# Mutating a minibinder against a PEP-CTERM sorting domain-containing protein

Target sequence: MTRINNTVLIASIAALSGNALAALPTAHTWPMEHIMVSMDDTYTLHAHANTSAANPIEMLHFAGETYEGNASALNDMYYTDQYGWILDGIVDPGAGNSIWIELVSQTDGLETYEGGMRMMIGEQTFNPIFGTDSSAANWQWSGMMTHNWYAAAQLGDYEATYSIYVGDSAGNAVDGYSAGEVTLNFRAVPTPAPMALLGLGSLVATRRKRG

Starting binder sequence: MKTKMDKNSEALDEAIDEISKEAKTEEEKEFVKEAKYPVLEILEYFVKKDAGLELKEFLKIVKDFLRESLEEGNLDLEDFAEDFFGAIIEELAQ

Computed backbone of the complex, before any changes:
Amino acid sequence: MTRINNTVLIASIAALSGNALAALPTAHTWPMEHIMVSMDDTYTLHAHANTSAANPIEMLHFAGETYEGNASALNDMYYTDQYGWILDGIVDPGAGNSIWIELVSQTDGLETYEGGMRMMIGEQTFNPIFGTDSSAANWQWSGMMTHNWYAAAQLGDYEATYSIYVGDSAGNAVDGYSAGEVTLNFRAVPTPAPMALLGLGSLVATRRKRG
Amino acid sequence: MKTKMDKNSEALDEAIDEISKEAKTEEEKEFVKEAKYPVLEILEYFVKKDAGLELKEFLKIVKDFLRESLEEGNLDLEDFAEDFFGAIIEELAQ
Repeated sequence: MTRINNTVLIASIAALSGNALAALPTAHTWPMEHIMVSMDDTYTLHAHANTSAANPIEMLHFAGETYEGNASALNDMYYTDQYGWILDGIVDPGAGNSIWIELVSQTDGLETYEGGMRMMIGEQTFNPIFGTDSSAANWQWSGMMTHNWYAAAQLGDYEATYSIYVGDSAGNAVDGYSAGEVTLNFRAVPTPAPMALLGLGSLVATRRKRG
Repeated sequence: MKTKMDKNSEALDEAIDEISKEAKTEEEKEFVKEAKYPVLEILEYFVKKDAGLELKEFLKIVKDFLRESLEEGNLDLEDFAEDFFGAIIEELAQ
């Protein structure tokens, strides 16, 4: 195994924090909310999140923050990346296939942007997905934990219903599997002033523990 | 068929289970259970980057940080994830 020397890793840390002076969108509140994707013994996919219309994930607006590049899609929006797609157990879609997620329906005004690994927000694409900005309704999921960005311009309640299916490289459903379905719930709420200030500084302080 | 990431995830589950048995309260057990997810996120990132991550050392750091959080009574998942990520970066720099 080749070790990374201090110079290479230090350069990687500097590259990772090179945009620390520019505002990045604020990661979701804690804890994460996972959309658990599994497959049963009849080859049916299932997806489950522990939220509901009565207990949605909140979307927050961070006044005074302006994001650049593709992340500028979140400017002046209420948003969250708290939902993360994750596998529950071993799910094998077969050679050449993958798990695809397709938007079936959503509340008007909900937008979705491609995220990724929360600890590395600056490396995320923020490409529109799930029909946002005329993007495709389906999205090829990597099978790795993925926290997309959900956003809306107006206060209120939103939901989105997805089909989760095994698809080939073109996204066509593969015979022998059955799709699952899940509904995610959101509420765009006014952001308290103290939390808005925390959002401006959320990536500046790092603490290290040693056992 | 198990992938390298499937095997890594199983090893992480074993480490989390080990620490869960050391938790004394339901709040501590919930913290350890929920801490798996930021750890998994970081593990997936470094495997994707092909950073030469030694799984044994990664899991030792996971367990050390979880034990420290339990001993200090600091059950804040964000603090844990930030501190743990910093420790992994420093370890890879050696």

The target is a PEP-CTERM sorting domain-containing protein from Planctomycetota, and the binder is a helical minibinder of 94 residues. All structures and binding outcomes here are computed predictions, not measurements.

The site consists mostly of loops and is rich in methionine. Binder helix 2 lies across target Met32, Met117, Met119, Met120, Met144 and Met145, while helix 4 reaches target Trp30, Met119, Met120, Arg207 and Arg208. Each step mutates the reference, meaning the best design so far, and compares the variant with it.

## Step 1: Y37F/E82S

For Y37F/E82S, the predicted binding verdict is strongly unfavorable. In the reference, binder Tyr37 rests against target His34, Ile86 and Met145, while binder Glu82 only grazes target Met119 and Arg207. The variant cannot be placed reliably on the target. The missing tyrosine hydroxyl may matter, or serine may weaken helix 4, but the paired mutations leave the cause open. The starting design remains the reference.

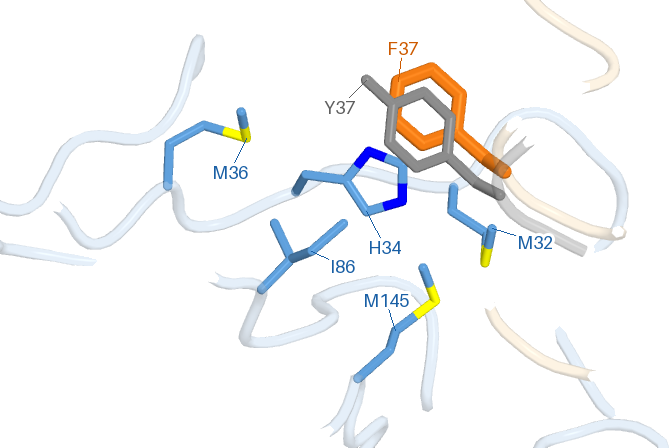
Y37F, with the old side chain in gray, the new one in orange, and target residues including His34, Ile86 and Met145 in blue. Dashes in these pictures mark polar contacts in a single prediction; some don't hold up in repeat predictions, and the text doesn't count them.

## Step 2: F65T/D79E

F65T/D79E is predicted to be very harmful to binding. Binder Phe65, in helix 3, has no lasting target contact, whereas binder Asp79 forms a salt bridge with target Arg207. No convincing complex emerges for the variant, which is discarded. Threonine might loosen the binder's own packing, or the longer glutamate might misplace the charge.

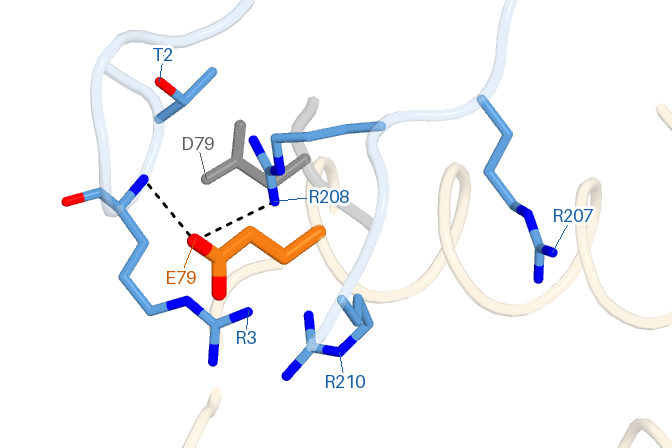
D79E, shown with target residues including Arg207, Arg208 and Arg210.

## Step 3: I89F

With I89F, predicted affinity goes sharply down. Binder Ile89, in helix 4, only brushes target Leu9, and the variant has no well-defined binding position. So slight a contact does not explain the loss, although a rigid aromatic ring may fit poorly among the binder's helices. The mutation is dropped.

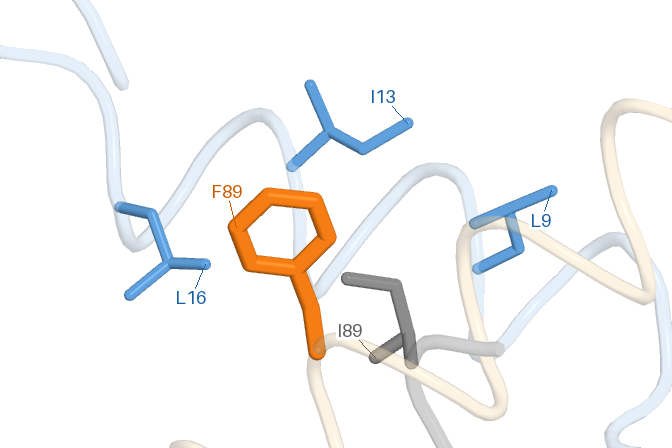
I89F, with target Leu9, Ile13 and Leu16.

## Step 4: E78K

Of the reference and the E78K variant, the better predicted binder is the variant. Binder residue 78, in helix 4, lies against target Trp30 both before and after, although the binder shifts on the target. Lysine can lay its methylene groups along an indole ring and offer a positive charge to the electron-rich face, which may suit Trp30 better than a carboxylate does. E78K is carried forward.

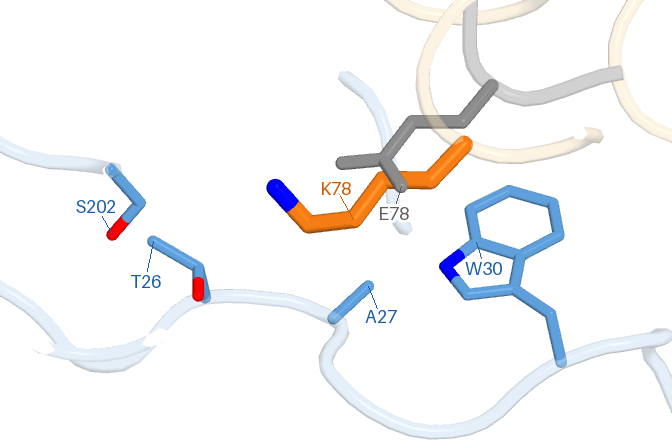
E78K, with target Thr26, Ala27, Trp30 and Ser202.

## Step 5: E41A

The computed verdict on E41A is strongly unfavorable. Binder Glu41, in helix 2, nestles against target Met117, Arg118 and Met145 and hydrogen-bonds to the backbone of Arg118 and Met119. An alanine side chain can make no such bonds, and the variant finds no dependable placement. Glu41 is kept, and probably serves as an anchor on this target loop.

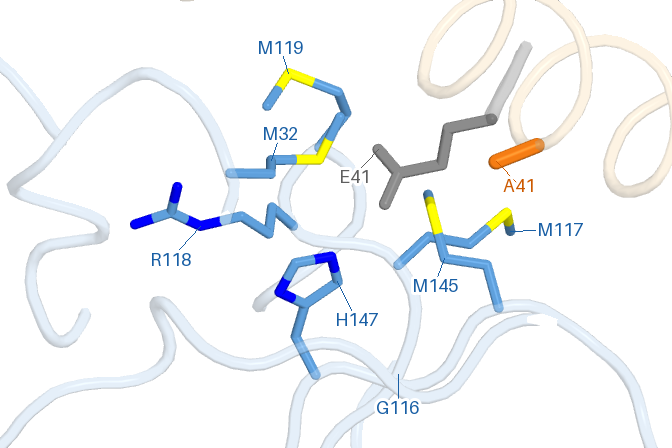
E41A, with target residues including Met117, Arg118, Met119 and Met145.

## Step 6: K2R

K2R is predicted to be inconsequential for binding. Binder Lys2, in a loop, touches target Ile90 in the starting design but has no persistent contact in the current reference. Arginine finds none either, although the pose shifts. A neutral result is plausible for a swap that preserves charge outside the interface, and the reference stands.

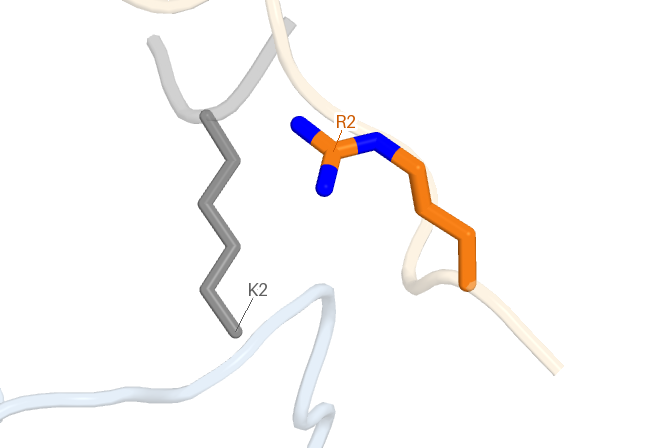
K2R, with the old binder laid onto the new pose and no target residue close enough to draw.

## Step 7: P38L/K48S

With P38L/K48S, modelled affinity falls steeply. Both positions belong to binder helix 2, where Pro38 fits against target Trp30 and Met32, and Lys48 leans on target Met144. The variant yields no trustworthy complex and is set aside. Leucine may be too long for the proline's niche, or serine too short to reach Met144, but this step cannot separate the two.

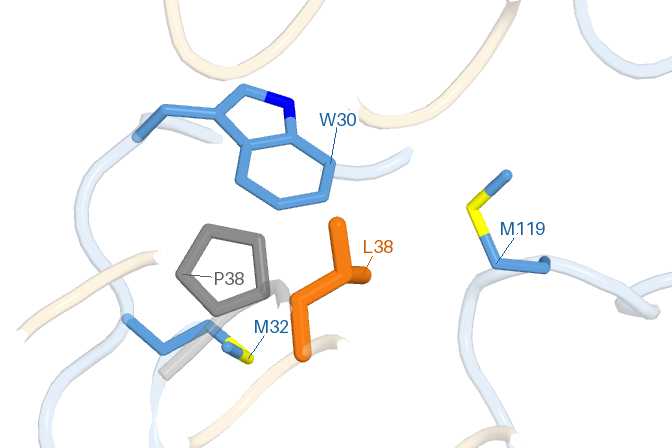
P38L, with target Trp30, Met32 and Met119.

## Step 8: P38V

Between the reference and the P38V variant, neither is expected to bind better. Valine keeps the contact with target Trp30 but loses Met32. As the binder resettles, its Tyr37, Ile42 and Tyr45 gain packing against target Met36, Met117 and Glu123, respectively, while its Glu41 loses the hydrogen bond to the target Met119 backbone. These changes appear to balance, suggesting that another compact nonpolar residue can stand in for proline. The reference keeps Pro38.

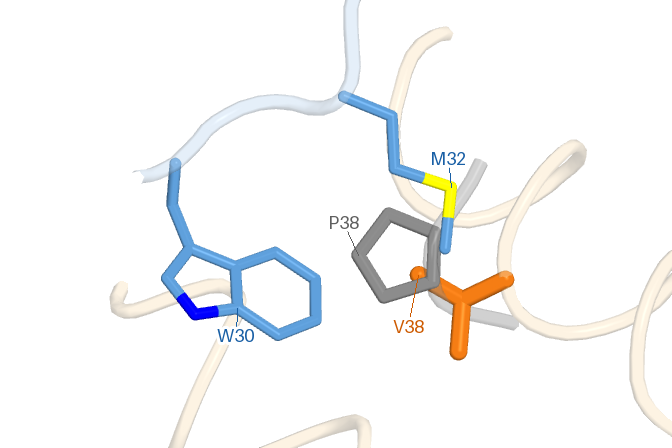
P38V, with target Trp30 and Met32.

## Step 9: E82D

For E82D, the predicted verdict is neutral. Binder Glu82 skims target Met119 and Arg207, and in the shifted pose the shorter aspartate skims only Met119. The charge is preserved and the contacts are marginal, which may be why so little changes. Glu82 stays.

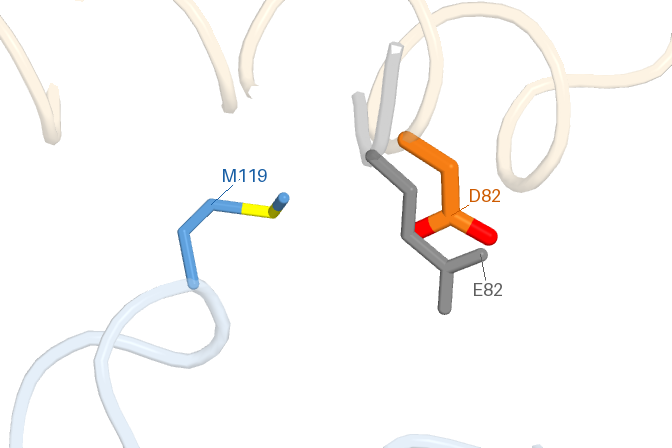
E82D, with target Met119.

## Step 10: E41L

E41L is computed to be very harmful to binding. Leucine offers nonpolar bulk for target Met117 and Met145, yet it cannot reproduce the hydrogen bonds from binder Glu41 to the target backbone, and no reliable binding position is found. Since alanine also fares badly, the carboxylate seems to matter more than simply filling the space. The reference is unchanged.

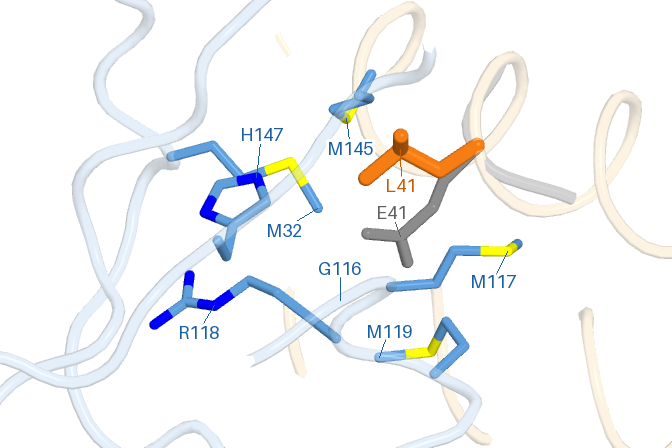
E41L, with the variant laid onto the earlier design's pose, among target residues including Met117, Arg118, Met119 and Met145.

## Step 11: L92Y

With L92Y, predicted affinity stays about level. Binder position 92 lies late in helix 4, and neither leucine nor tyrosine engages the target consistently, despite a shift in pose. The ring and hydroxyl apparently find no useful partner, and the mutation is not retained.

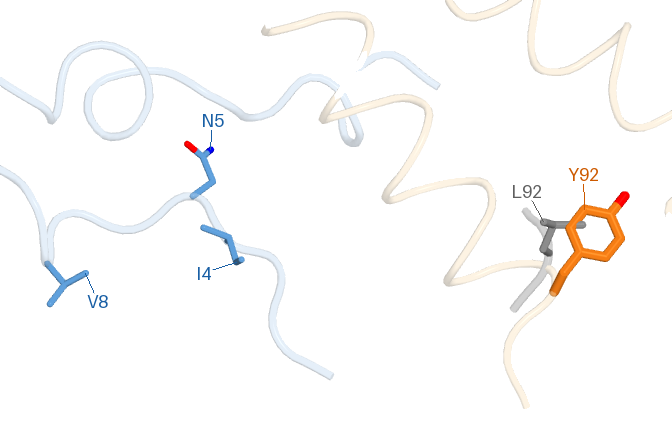
L92Y, with target Ile4, Asn5 and Val8.

## Step 12: A81F

Of the reference and the A81F variant, the better predicted binder is by far the reference. Binder Ala81, in helix 4, tucks its methyl group against target Trp30 and Met119. With phenylalanine there, the complex becomes uncertain. The likely reason is crowding, since a large ring in a space suited to a methyl group would push the surfaces apart. Ala81 is kept.

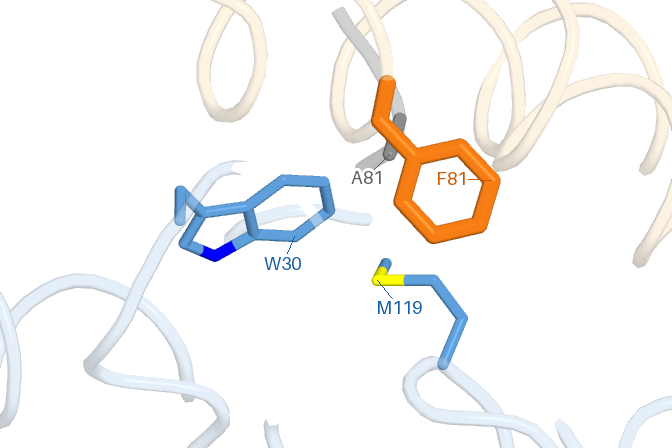
A81F, with target Trp30 and Met119.

## Step 13: K48M/A87Q

The modelled verdict on K48M/A87Q is neutral. The pose shifts, but binder Met48 rests on target Met144 as lysine does. In helix 4, binder Gln87 lightly touches target Arg3, where alanine has no regular contact. Position 48 may contribute through its long chain more than its charge, although the two mutations could be offsetting each other. Neither is carried forward.

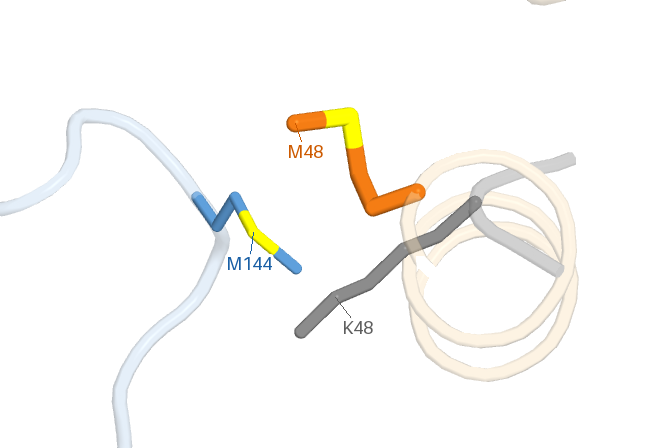
K48M, with target Met144.

## Step 14: E44A

E44A is predicted to harm binding. Binder Glu44, in helix 2, lies against target Met144 and hydrogen-bonds to the backbone of Met145. Alanine loses that bond and, in an altered pose, only grazes target Met117 and Met144. The penalty is smaller than at binder position 41, which suggests a supporting anchor. Glu44 stays.

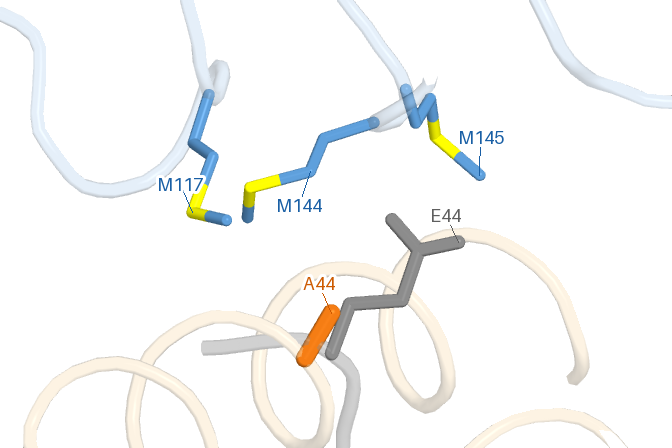
E44A, with target Met117, Met144 and Met145.

## Step 15: I89M

With I89M, predicted affinity goes up. Neither side chain at binder position 89 holds a stable target contact here, but the pose shifts and binder Tyr45 gains packing against target Glu123. The benefit may therefore be indirect: flexible methionine could settle into surroundings that suit branched isoleucine less well and rigid phenylalanine poorly. I89M joins E78K in the reference.

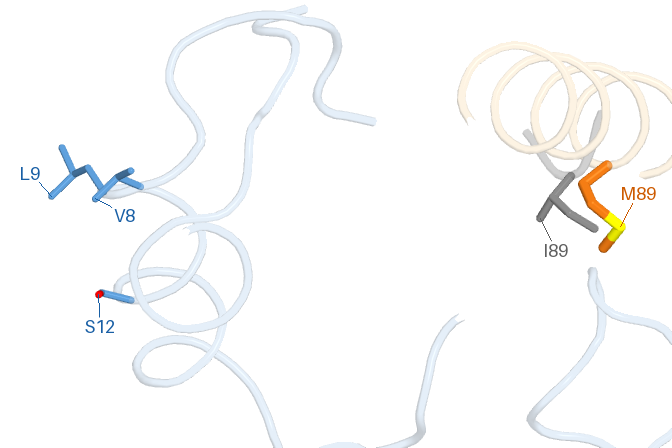
I89M, with target Val8, Leu9 and Ser12.

## Step 16: S9K/F46L

Between the reference and the S9K/F46L variant, the variant is expected to bind better. Binder positions 9, in helix 1, and 46, in helix 2, make no sustained target contact before or after. The binder shifts, and its Leu40 regains a contact with target Ile86 seen in the starting design. An adjustment within the binder may present helix 2 more favorably, but neither mutation can be credited alone. Both are carried forward.

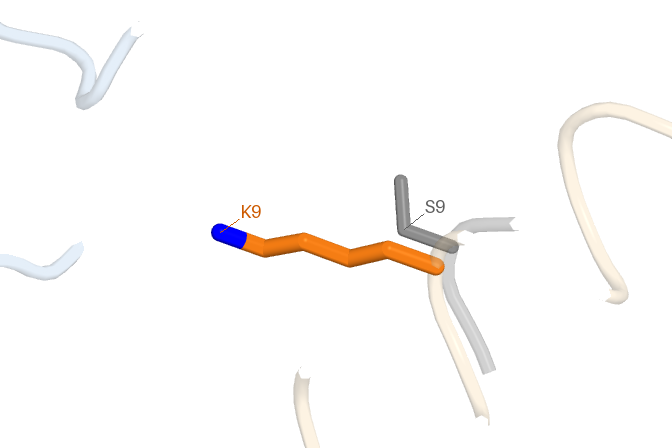
S9K, with no target residue near enough to be drawn.

## The resulting design

The best design of the series carries S9K/F46L/E78K/I89M. It is predicted to bind far better than the starting design, and its interface is modelled with confidence.

Final binder sequence: MKTKMDKNKEALDEAIDEISKEAKTEEEKEFVKEAKYPVLEILEYLVKKDAGLELKEFLKIVKDFLRESLEEGNLDLKDFAEDFFGAIMEELAQ

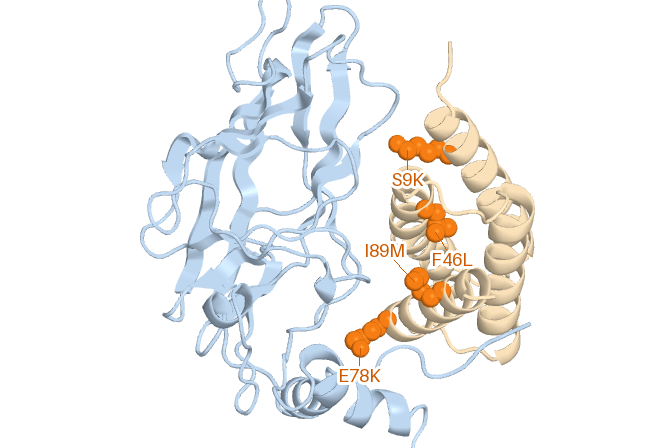
The whole final complex, with the target in pale blue, the binder in pale orange, and the side chains changed by S9K/F46L/E78K/I89M as orange spheres.

## What this target wants from a binder

The predictions favor a helix that combines nonpolar packing with hydrogen bonds to the target's loop backbone. Glutamate is preferred at binder position 41, facing target Arg118 and Met119, and at position 44, facing target Met145. Around them, binder Tyr37, Leu40, Ile42, Tyr45 and Phe85 cover the methionine-rich surface, although none is tested alone. Binder position 48 appears to accept either long chain, lysine or methionine, against target Met144.

Beside target Trp30, the models favor a compact proline or valine at binder position 38, a small alanine at 81, and lysine over glutamate at 78. In the final complex, binder Asp79, Glu82, Asp83 and Glu90 form salt bridges with the target's basic tail at Arg207, Lys209 and Arg210, suggesting a preference for acidic residues there. Outside the direct contacts, the predictions favor methionine at binder position 89 and the pair Lys9 and Leu46.

The changes to avoid, by these predictions, are removing the carboxylate at binder position 41 or 44 and placing phenylalanine at 81 or 89. Y37F/E82S, F65T/D79E and P38L/K48S are also strongly disfavored as pairs, with the share of each mutation unresolved.